# Redesigning a nanobody against a RelE/ParE family toxin

The target is a type II toxin-antitoxin system toxin of the RelE/ParE family, from Cyanophyceae.

Target sequence: MTHRILITPLANQDIDAHVNYLRVYNEKAAFRLFDAIRLTLTQIAKIPKIGVSYPLQNSRLAGLRKWPVKDFSNYIIFYLEKPEQIEVVRILHGARDVRFVLENDSSLD

Starting nanobody: QVQLQESGGGLVQAGGSLRLSCAASGRLFRLYAMGWFRKAPGKEREFVAAIDSDGDSTYYADSVKGRFAFSRDNAKNTVYLQMNSLKPEDTAVYYCVAIMIFDPDNPDNYAGAYWGQGTQVTVSS

Backbone model:
């Protein structure tokens, strides 16, 4: 049983921003980050409950889980499990105030 | 951010050919696998073809194998779908897609990141 993956517009923007930022300093690492995100999302689709529960007061994100990108653990995937679907809400760098960002998130609006 | 614009659709007689183009904007185009999907009236959107990010592997729905050829030119940020031996059943709106996740063993299990607006292909008998 495999869930489909839906990537929100903000999560797509997160990916683009992270990869573009790394390209300035290390193009090969940036491409590996892109591939690692793909691989990690595929793993989440196969095992939706693999991520750690990440409770917030933002009710739109009730049930949120987090899971680090393989080999790039400073990049964290935040997602929701839905019937037959994984919704990727954001992909954030762990140095940010991720709780503040997510409490104010509008990815699902 | 990737913006996609399809062109090359139109009206053609059965047995004829068309070449669809999809021009992409954005610095990350070359990282994406690219795909074509089509939507005909009364049918669900269906997979047509996919090409990996470097162009080395192409994949086709059984209904178009041997008739369609998918190629990409990363220097021009453009992909092409050569459609030969067209049939009335090929009539549809064709969508170009930048694909984040594609499983060639299960083409219905994909994650499209960016979609074009579509181009109409009409094949008359």
């Amino acid at each position: 049983m495999t869930h489909r993956i839906l990537i929100t517009p903000l999560a797509n923007q997160d990916i683009d921003a992270h990869v573009n930022y790394l390209r300035v300093y290390n193009e090969k690492a940036a491409f590996r980050l892109f591939d690692a995100i793909r691989l990690t999302l595929t793993q989440i689709a196969k095992i939706p409950k693999i991520g750690v529960s990440y409770p917030l007061q933002n009710s739109r994100l009730a049930g949120l889980r987090k899971w680090p990108v393989k080999d790039f653990s400073n990049y964290i995937i935040f997602y929701l499990e839905k019937p037959e679907q994984i919704e990727v809400v954001r992909i954030l760098h762990g140095a940010r105030d991720v709780r503040f960002v997510l409490e104010n998130d509008s990815s699902l609006d | 951010q990737v913006q996609l614009q399809e062109s090359g659709g139109g009206l053609v007689q059965a047995g004829g050919s068309l070449r669809l183009s999809c021009a992409a904007s954005g610095r990350l185009f070359r990282l994406y696998a690219m795909g074509w999907f089509r939507k005909a009236p009364g049918k669900e959107r269906e997979f047509v073809a996919a090409i990996d990010s470097d162009g080395d592997s192409t994949y086709y729905a059984d209904s178009v194998k041997g008739r369609f050829a998918f190629s990409r030119d990363n220097a021009k940020n453009t992909v092409y779908l050569q459609m030969n031996s067209l049939k009335p059943e090929d009539t549809a709106v064709y969508y170009c897609v930048a694909i984040m996740i594609f499983d060639p063993d299960n083409p219905d299990n994909y994650a499209g990141a960016y979609w074009g607006q579509g181009t109409q292909v009409t094949v008359s008998s």

The site combines helical residues, including the target's Asn12, Asp16, Phe31, Phe34, Arg38 and Leu41, with strand residues Arg4, Ile5 and Ile7. The nanobody meets it mainly through CDR1 and CDR3. Numbering is sequential along each chain, rather than by an antibody scheme.

All structures here are computed, so every binding effect is a prediction, not a measurement. Each mutant is built on the working design, the best so far, and compared with it.

## A113S

Problem: Determine whether predicted binding rises after A113S.

Solution: Yes, it rises, and this becomes the working design. In CDR3, Ala113 hydrogen-bonds to the target's Asn12 through its backbone. Serine keeps that bond and adds another with its hydroxyl. This small polar addition probably explains the gain, although the binder's Met100 loses contact with target Ile15.

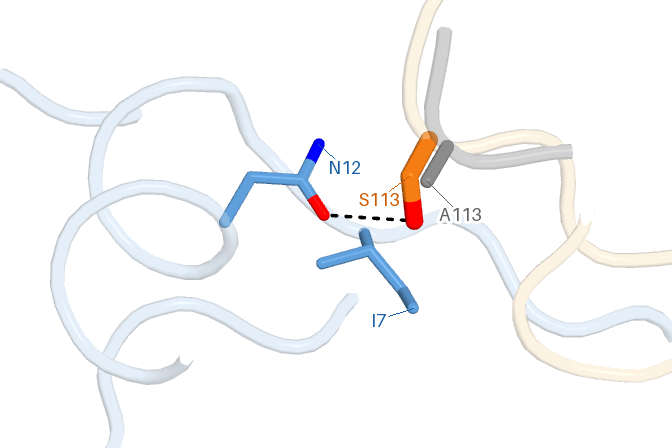
A113S near target Ile7 and Asn12, with the old side chain gray, the new one orange and target residues blue. Dashes in these pictures mark polar contacts in a single prediction; only those that persist from model to model count as bonds in the text.

## M100L

Problem: Is modeled binding impaired by M100L?

Solution: No, it is preserved, and the working design stands. Leucine at this CDR3 position keeps methionine's packing against target Ile7, Phe34 and Arg38, and the backbone hydrogen bond to Arg38. Contact with target Ile37 disappears, as does the binder's backbone bond from Leu31 to Arg38. Either greasy side chain seems adequate.

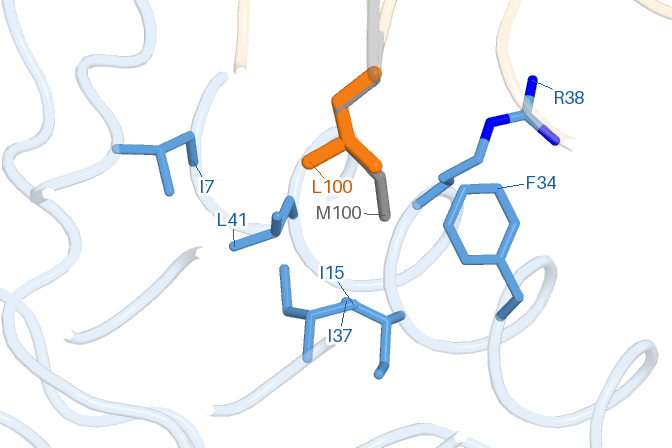
M100L with target Ile7, Phe34, Ile37 and Arg38.

## L28T+M100L+N109R

Problem: How does L28T+M100L+N109R stack up against the working design on predicted binding?

Solution: Ahead of it, so all three changes are carried forward. In CDR1, Thr28 retains leucine's contacts with target Asp16 and Val19, gives up Asn20, and adds a hydrogen bond to Asp16. Leu100 behaves as before. In CDR3, Arg109 replaces asparagine's packing against target Arg4 with a nearby like charge, and the binder's Arg30 leaves target Phe31. The new hydrogen bond is a plausible source of the gain, but this mutant cannot prove it.

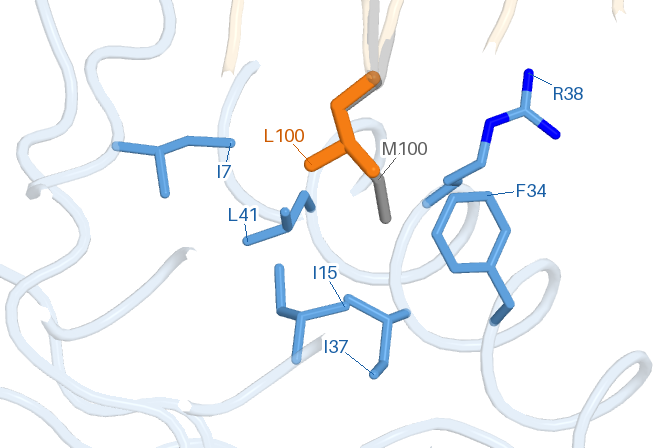
M100L in the triple mutant, with target Ile7, Phe34, Ile37 and Arg38.

## L31W+Y114Q

Problem: Determine whether computed binding rises after L31W+Y114Q.

Solution: No, it falls steeply. In CDR1, Trp31 keeps leucine's contacts with target Phe31 and Phe34 and also reaches Val19, Arg23 and Ala30, but the binder's Thr28 loses target Asp16. In CDR3, Tyr114 packs against and hydrogen-bonds to both Asn12 and Asp16 of the target, whereas glutamine only grazes Asn12. The broader hydrophobic contact apparently cannot repay these polar losses.

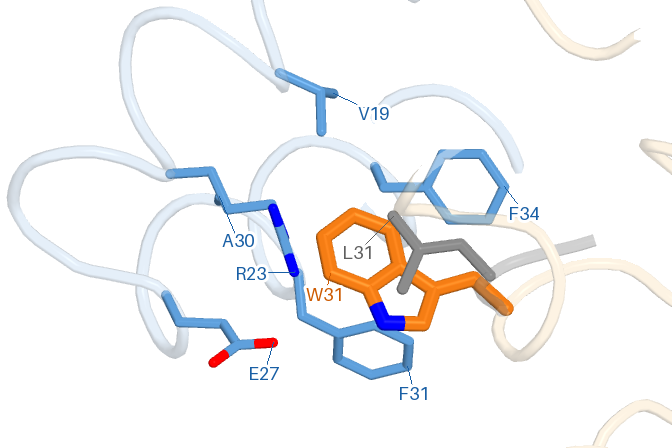
L31W in the double mutant, with target Val19, Arg23, Phe31 and Phe34.

## A33S+D52S+Y110N

Problem: Is predicted binding impaired by A33S+D52S+Y110N?

Solution: Yes, it is impaired. Binder positions 33 in CDR1 and 52 in CDR2 make no lasting target contact before or after. In CDR3, Tyr110 brushes target Ile5 and asparagine does not. These contacts hardly explain the decline, which may involve support for the loops.

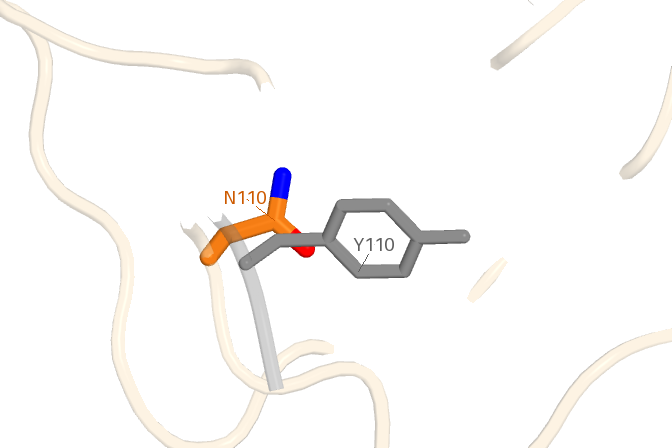
Y110N, with no target residue close enough to draw.

## T28L+A33S

Problem: How does T28L+A33S compare with the working design on modeled binding?

Solution: It falls behind. Restoring the binder's Leu28 recovers contact with target Asn20 but sacrifices the hydrogen bond to Asp16. That fits a preference for threonine beside this carboxylate. However, Ser33, still away from the target, also appears in the previous weaker mutant and could share the blame.

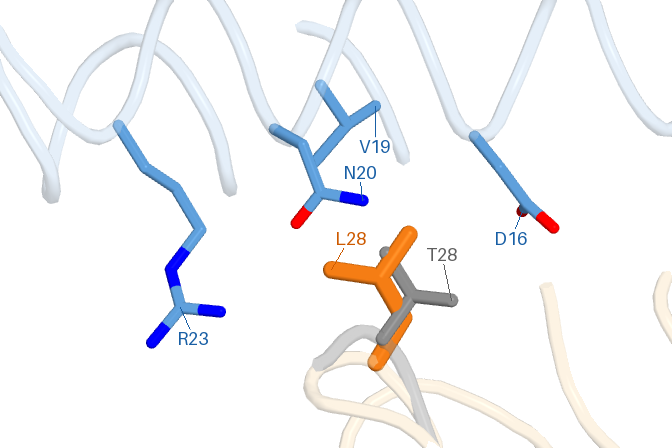
T28L with target Asp16, Val19, Asn20 and Arg23.

## L100A+I101E

Problem: Determine whether predicted binding rises after L100A+I101E.

Solution: No, it drops sharply, and the model cannot place the nanobody reliably. In the working design, Leu100 lies against target Ile7, Phe34 and Arg38, and its CDR3 neighbor Ile101 against Leu41. Shrinking one and charging the other probably ruins this hydrophobic fit, though their effects cannot be separated.

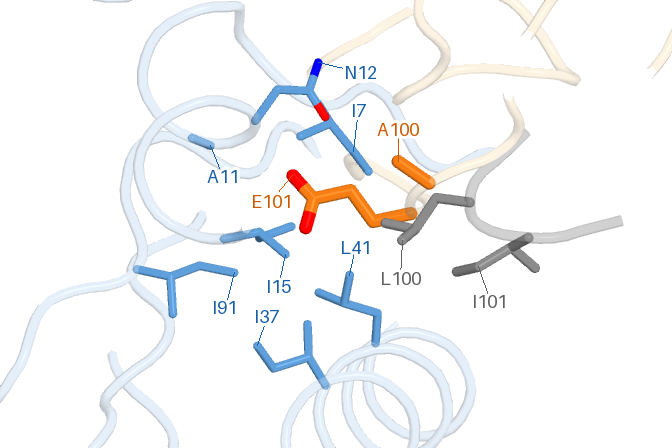
L100A+I101E laid onto the working design's pose, with target Ile7, Ile15, Ile37 and Leu41.

## R27D

Problem: Is computed binding impaired by R27D?

Solution: No, it is preserved, and Arg27 stays. Aspartate at this CDR1 position loses arginine's contact with target Asn20 but keeps the backbone hydrogen bond to Arg23. No salt bridge appears despite the opposite charges, which suggests that the side chain matters little here.

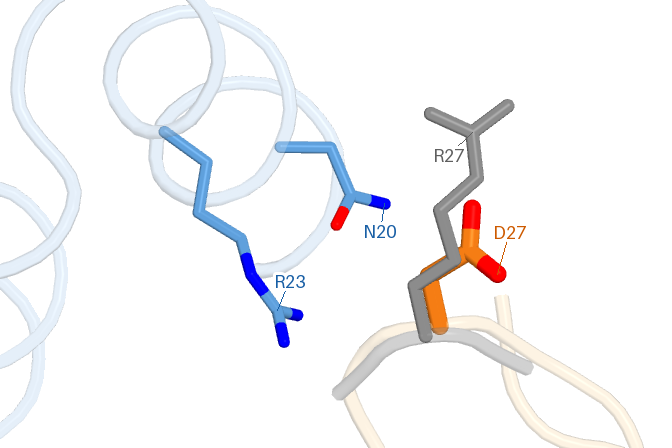
R27D with target Asn20 and Arg23.

## L100V

Problem: Where does L100V stand against the working design on predicted binding?

Solution: Far behind it. Val100 keeps target Ile7 and the backbone bond to Arg38, but no longer packs against Phe34 or Arg38. The binder's Tyr114 also loses target Asn12. Valine is hydrophobic too, so its shorter, beta-branched shape probably fails to span this patch.

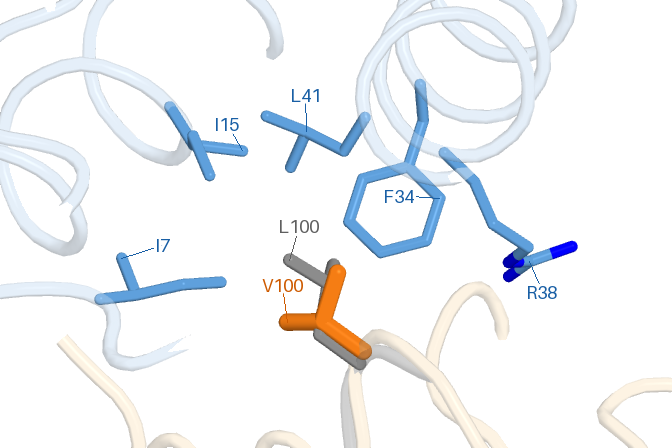
L100V with target Ile7, Phe34 and Arg38.

## L31W

Problem: Determine whether modeled binding rises after L31W alone.

Solution: No, it falls. Trp31 again spreads beyond target Phe31 and Phe34, while the binder loses its bonds from Thr28 to target Asp16 and from Arg27 to target Arg23. The bulky ring seems to displace its CDR1 neighbors. Since L31W+Y114Q fares worse still, losing Tyr114 likely carries its own cost.

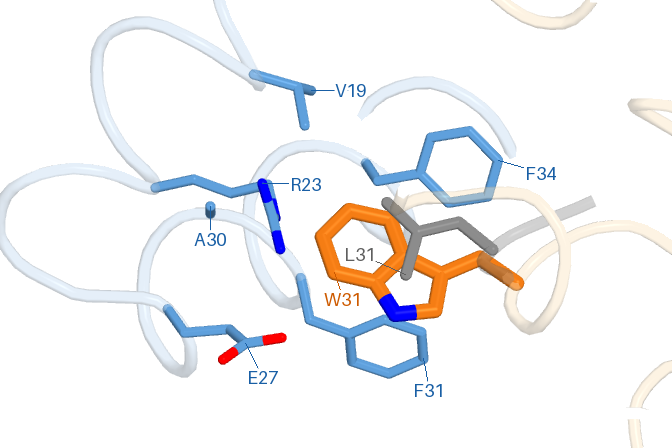
L31W with target Val19, Arg23, Phe31 and Phe34.

## Y32F+I101S

Problem: Is predicted binding impaired by Y32F+I101S?

Solution: Yes, severely, and no dependable pose emerges. In CDR1, Tyr32 rests against target Phe34 and hydrogen-bonds to Asp16; phenylalanine lacks the hydroxyl for that bond. Ser101 removes the greasy side chain that meets target Leu41. Either loss, or both, could be responsible.

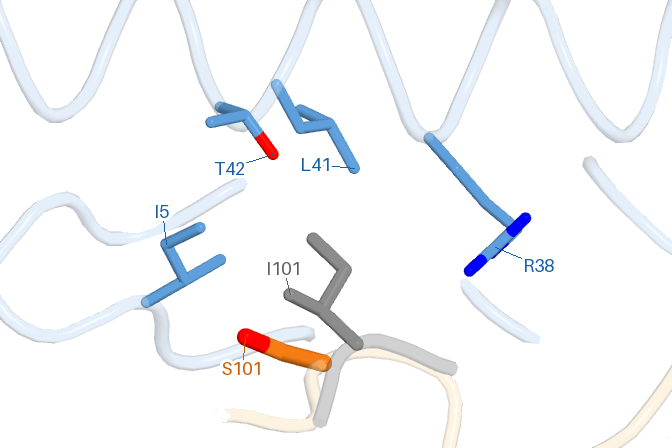
I101S laid onto the working design's pose, with target Ile5, Arg38, Leu41 and Thr42.

## R109Q

Problem: How does R109Q stack up against the working design on computed binding?

Solution: Roughly level, so Arg109 remains. Glutamine removes the positive charge near target Arg4 and only skims Thr2. Any repulsion there seems to cost little, and arginine looks an unlikely source of the earlier triple mutant's gain.

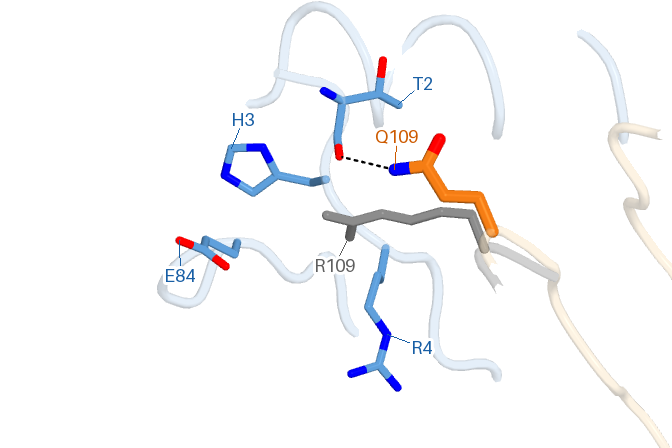
R109Q with target Thr2, His3, Arg4 and Glu84.

## T28H+L31I+Y114R

Problem: Determine whether predicted binding rises after T28H+L31I+Y114R.

Solution: No, it plunges, leaving the nanobody's placement uncertain. The changes replace two hydrogen-bond partners of target Asp16, Thr28 and Tyr114, and reshape the side chain against target Phe31 and Phe34. Arginine could in principle pair with aspartate, but geometry may matter more than charge. No single change can be blamed.

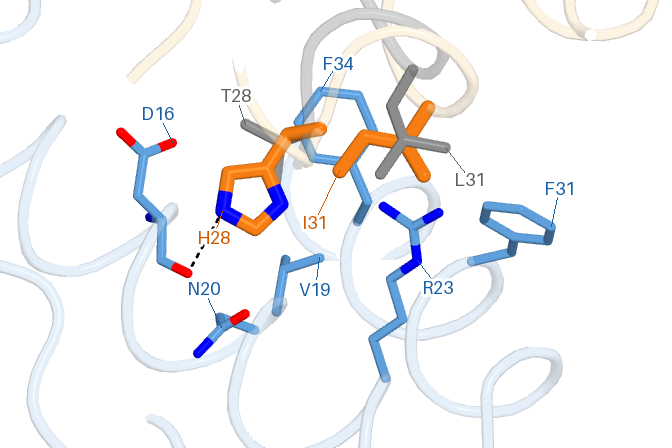
T28H and L31I with target Asp16, Val19, Phe31 and Phe34.

## R27N+L31N+L100F

Problem: Is modeled binding impaired by R27N+L31N+L100F?

Solution: Yes, it is impaired. The binder's Asn27 loses target Asn20 but keeps the backbone bond to Arg23. Asn31 still meets target Phe31 and Phe34, adding hydrogen bonds to Arg23 and Arg38. Phe100 extends leucine's contacts to target Ile15, Ile37 and Leu41. These richer contacts do not explain the decline; a polar amide against aromatic rings, or crowding at position 100, might.

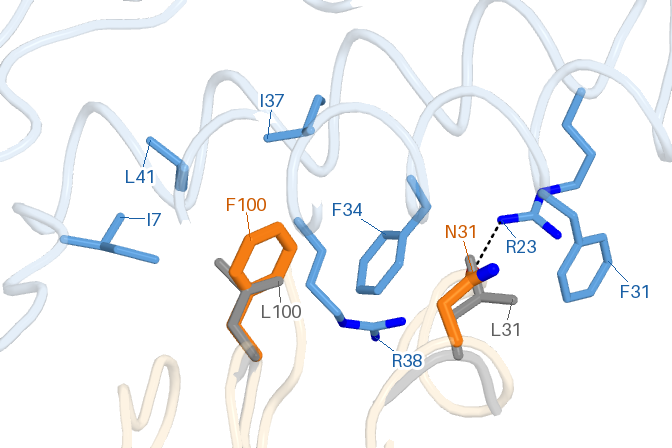
L100F and L31N with target Ile7, Arg23, Phe31, Phe34 and Arg38.

## I101L

Problem: How does I101L compare with the working design on predicted binding?

Solution: About even, so Ile101 is kept. Leucine maintains the contact with target Leu41 and adds one with Arg38. This position appears to accept either shape of a medium-sized hydrophobic side chain.

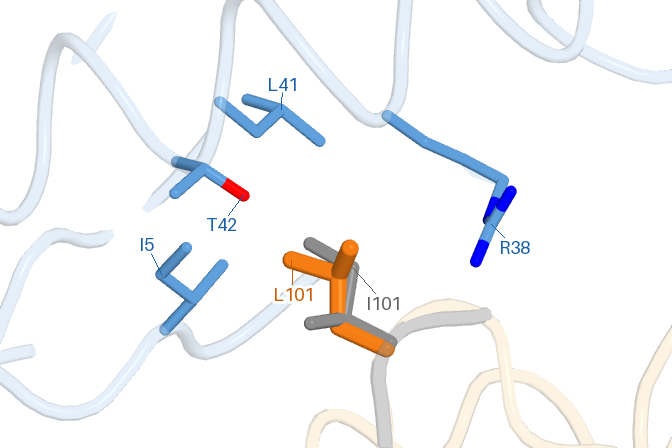
I101L with target Ile5, Arg38, Leu41 and Thr42.

## F102L+G112V

Problem: Determine whether computed binding rises after F102L+G112V.

Solution: Yes, it rises, and both changes are adopted. Neither CDR3 position touches the target consistently, before or after, so contacts do not explain the gain. Replacing glycine may stiffen the loop, or the pair may improve its internal packing.

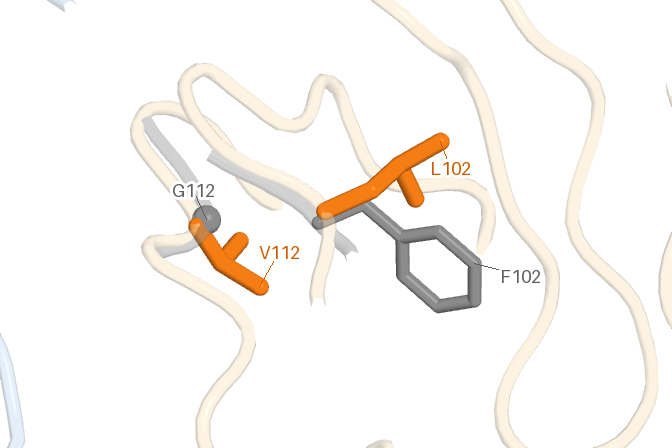
F102L and G112V, with no target residue close enough to draw.

## What the target wants

The best design carries L28T+M100L+F102L+N109R+G112V+A113S. It is predicted to bind far better than the starting nanobody, with a confidently modeled interface.

Final nanobody: QVQLQESGGGLVQAGGSLRLSCAASGRTFRLYAMGWFRKAPGKEREFVAAIDSDGDSTYYADSVKGRFAFSRDNAKNTVYLQMNSLKPEDTAVYYCVAILILDPDNPDRYAVSYWGQGTQVTVSS

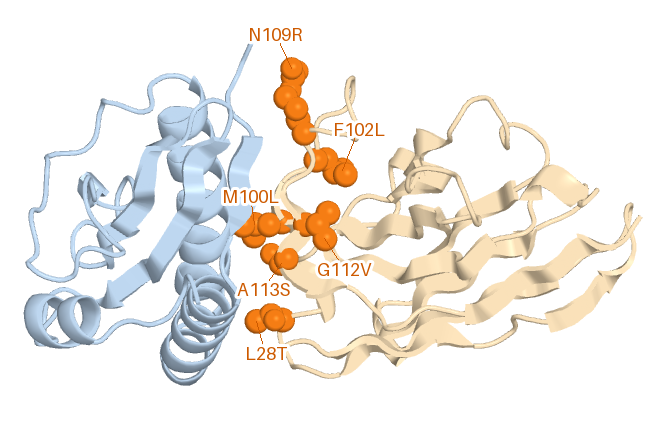
The final complex, with the target pale blue, the binder pale orange and side chains that differ from the start as orange spheres.

The predictions favor hydroxyl-bearing side chains at the target's polar patch: binder Thr28, Tyr32 and Tyr114 around Asp16, and Ser113 beside Asn12. Support is most direct for Ser113, since the others change only in combinations.

For the hydrophobic surface, they favor binder Leu31 against target Phe31 and Phe34, leucine or methionine at 100 against Ile7, Phe34 and Arg38, and isoleucine or leucine at 101 against Leu41. Binder positions 27 and 109 tolerate changes of charge, while the Leu102 and Val112 pair helps without steady target contact.

The predictions argue against tryptophan at binder position 31, a short side chain at 100, and combinations that make 101 polar or remove the partners of target Asp16. Extra contacts alone do not make a better design here.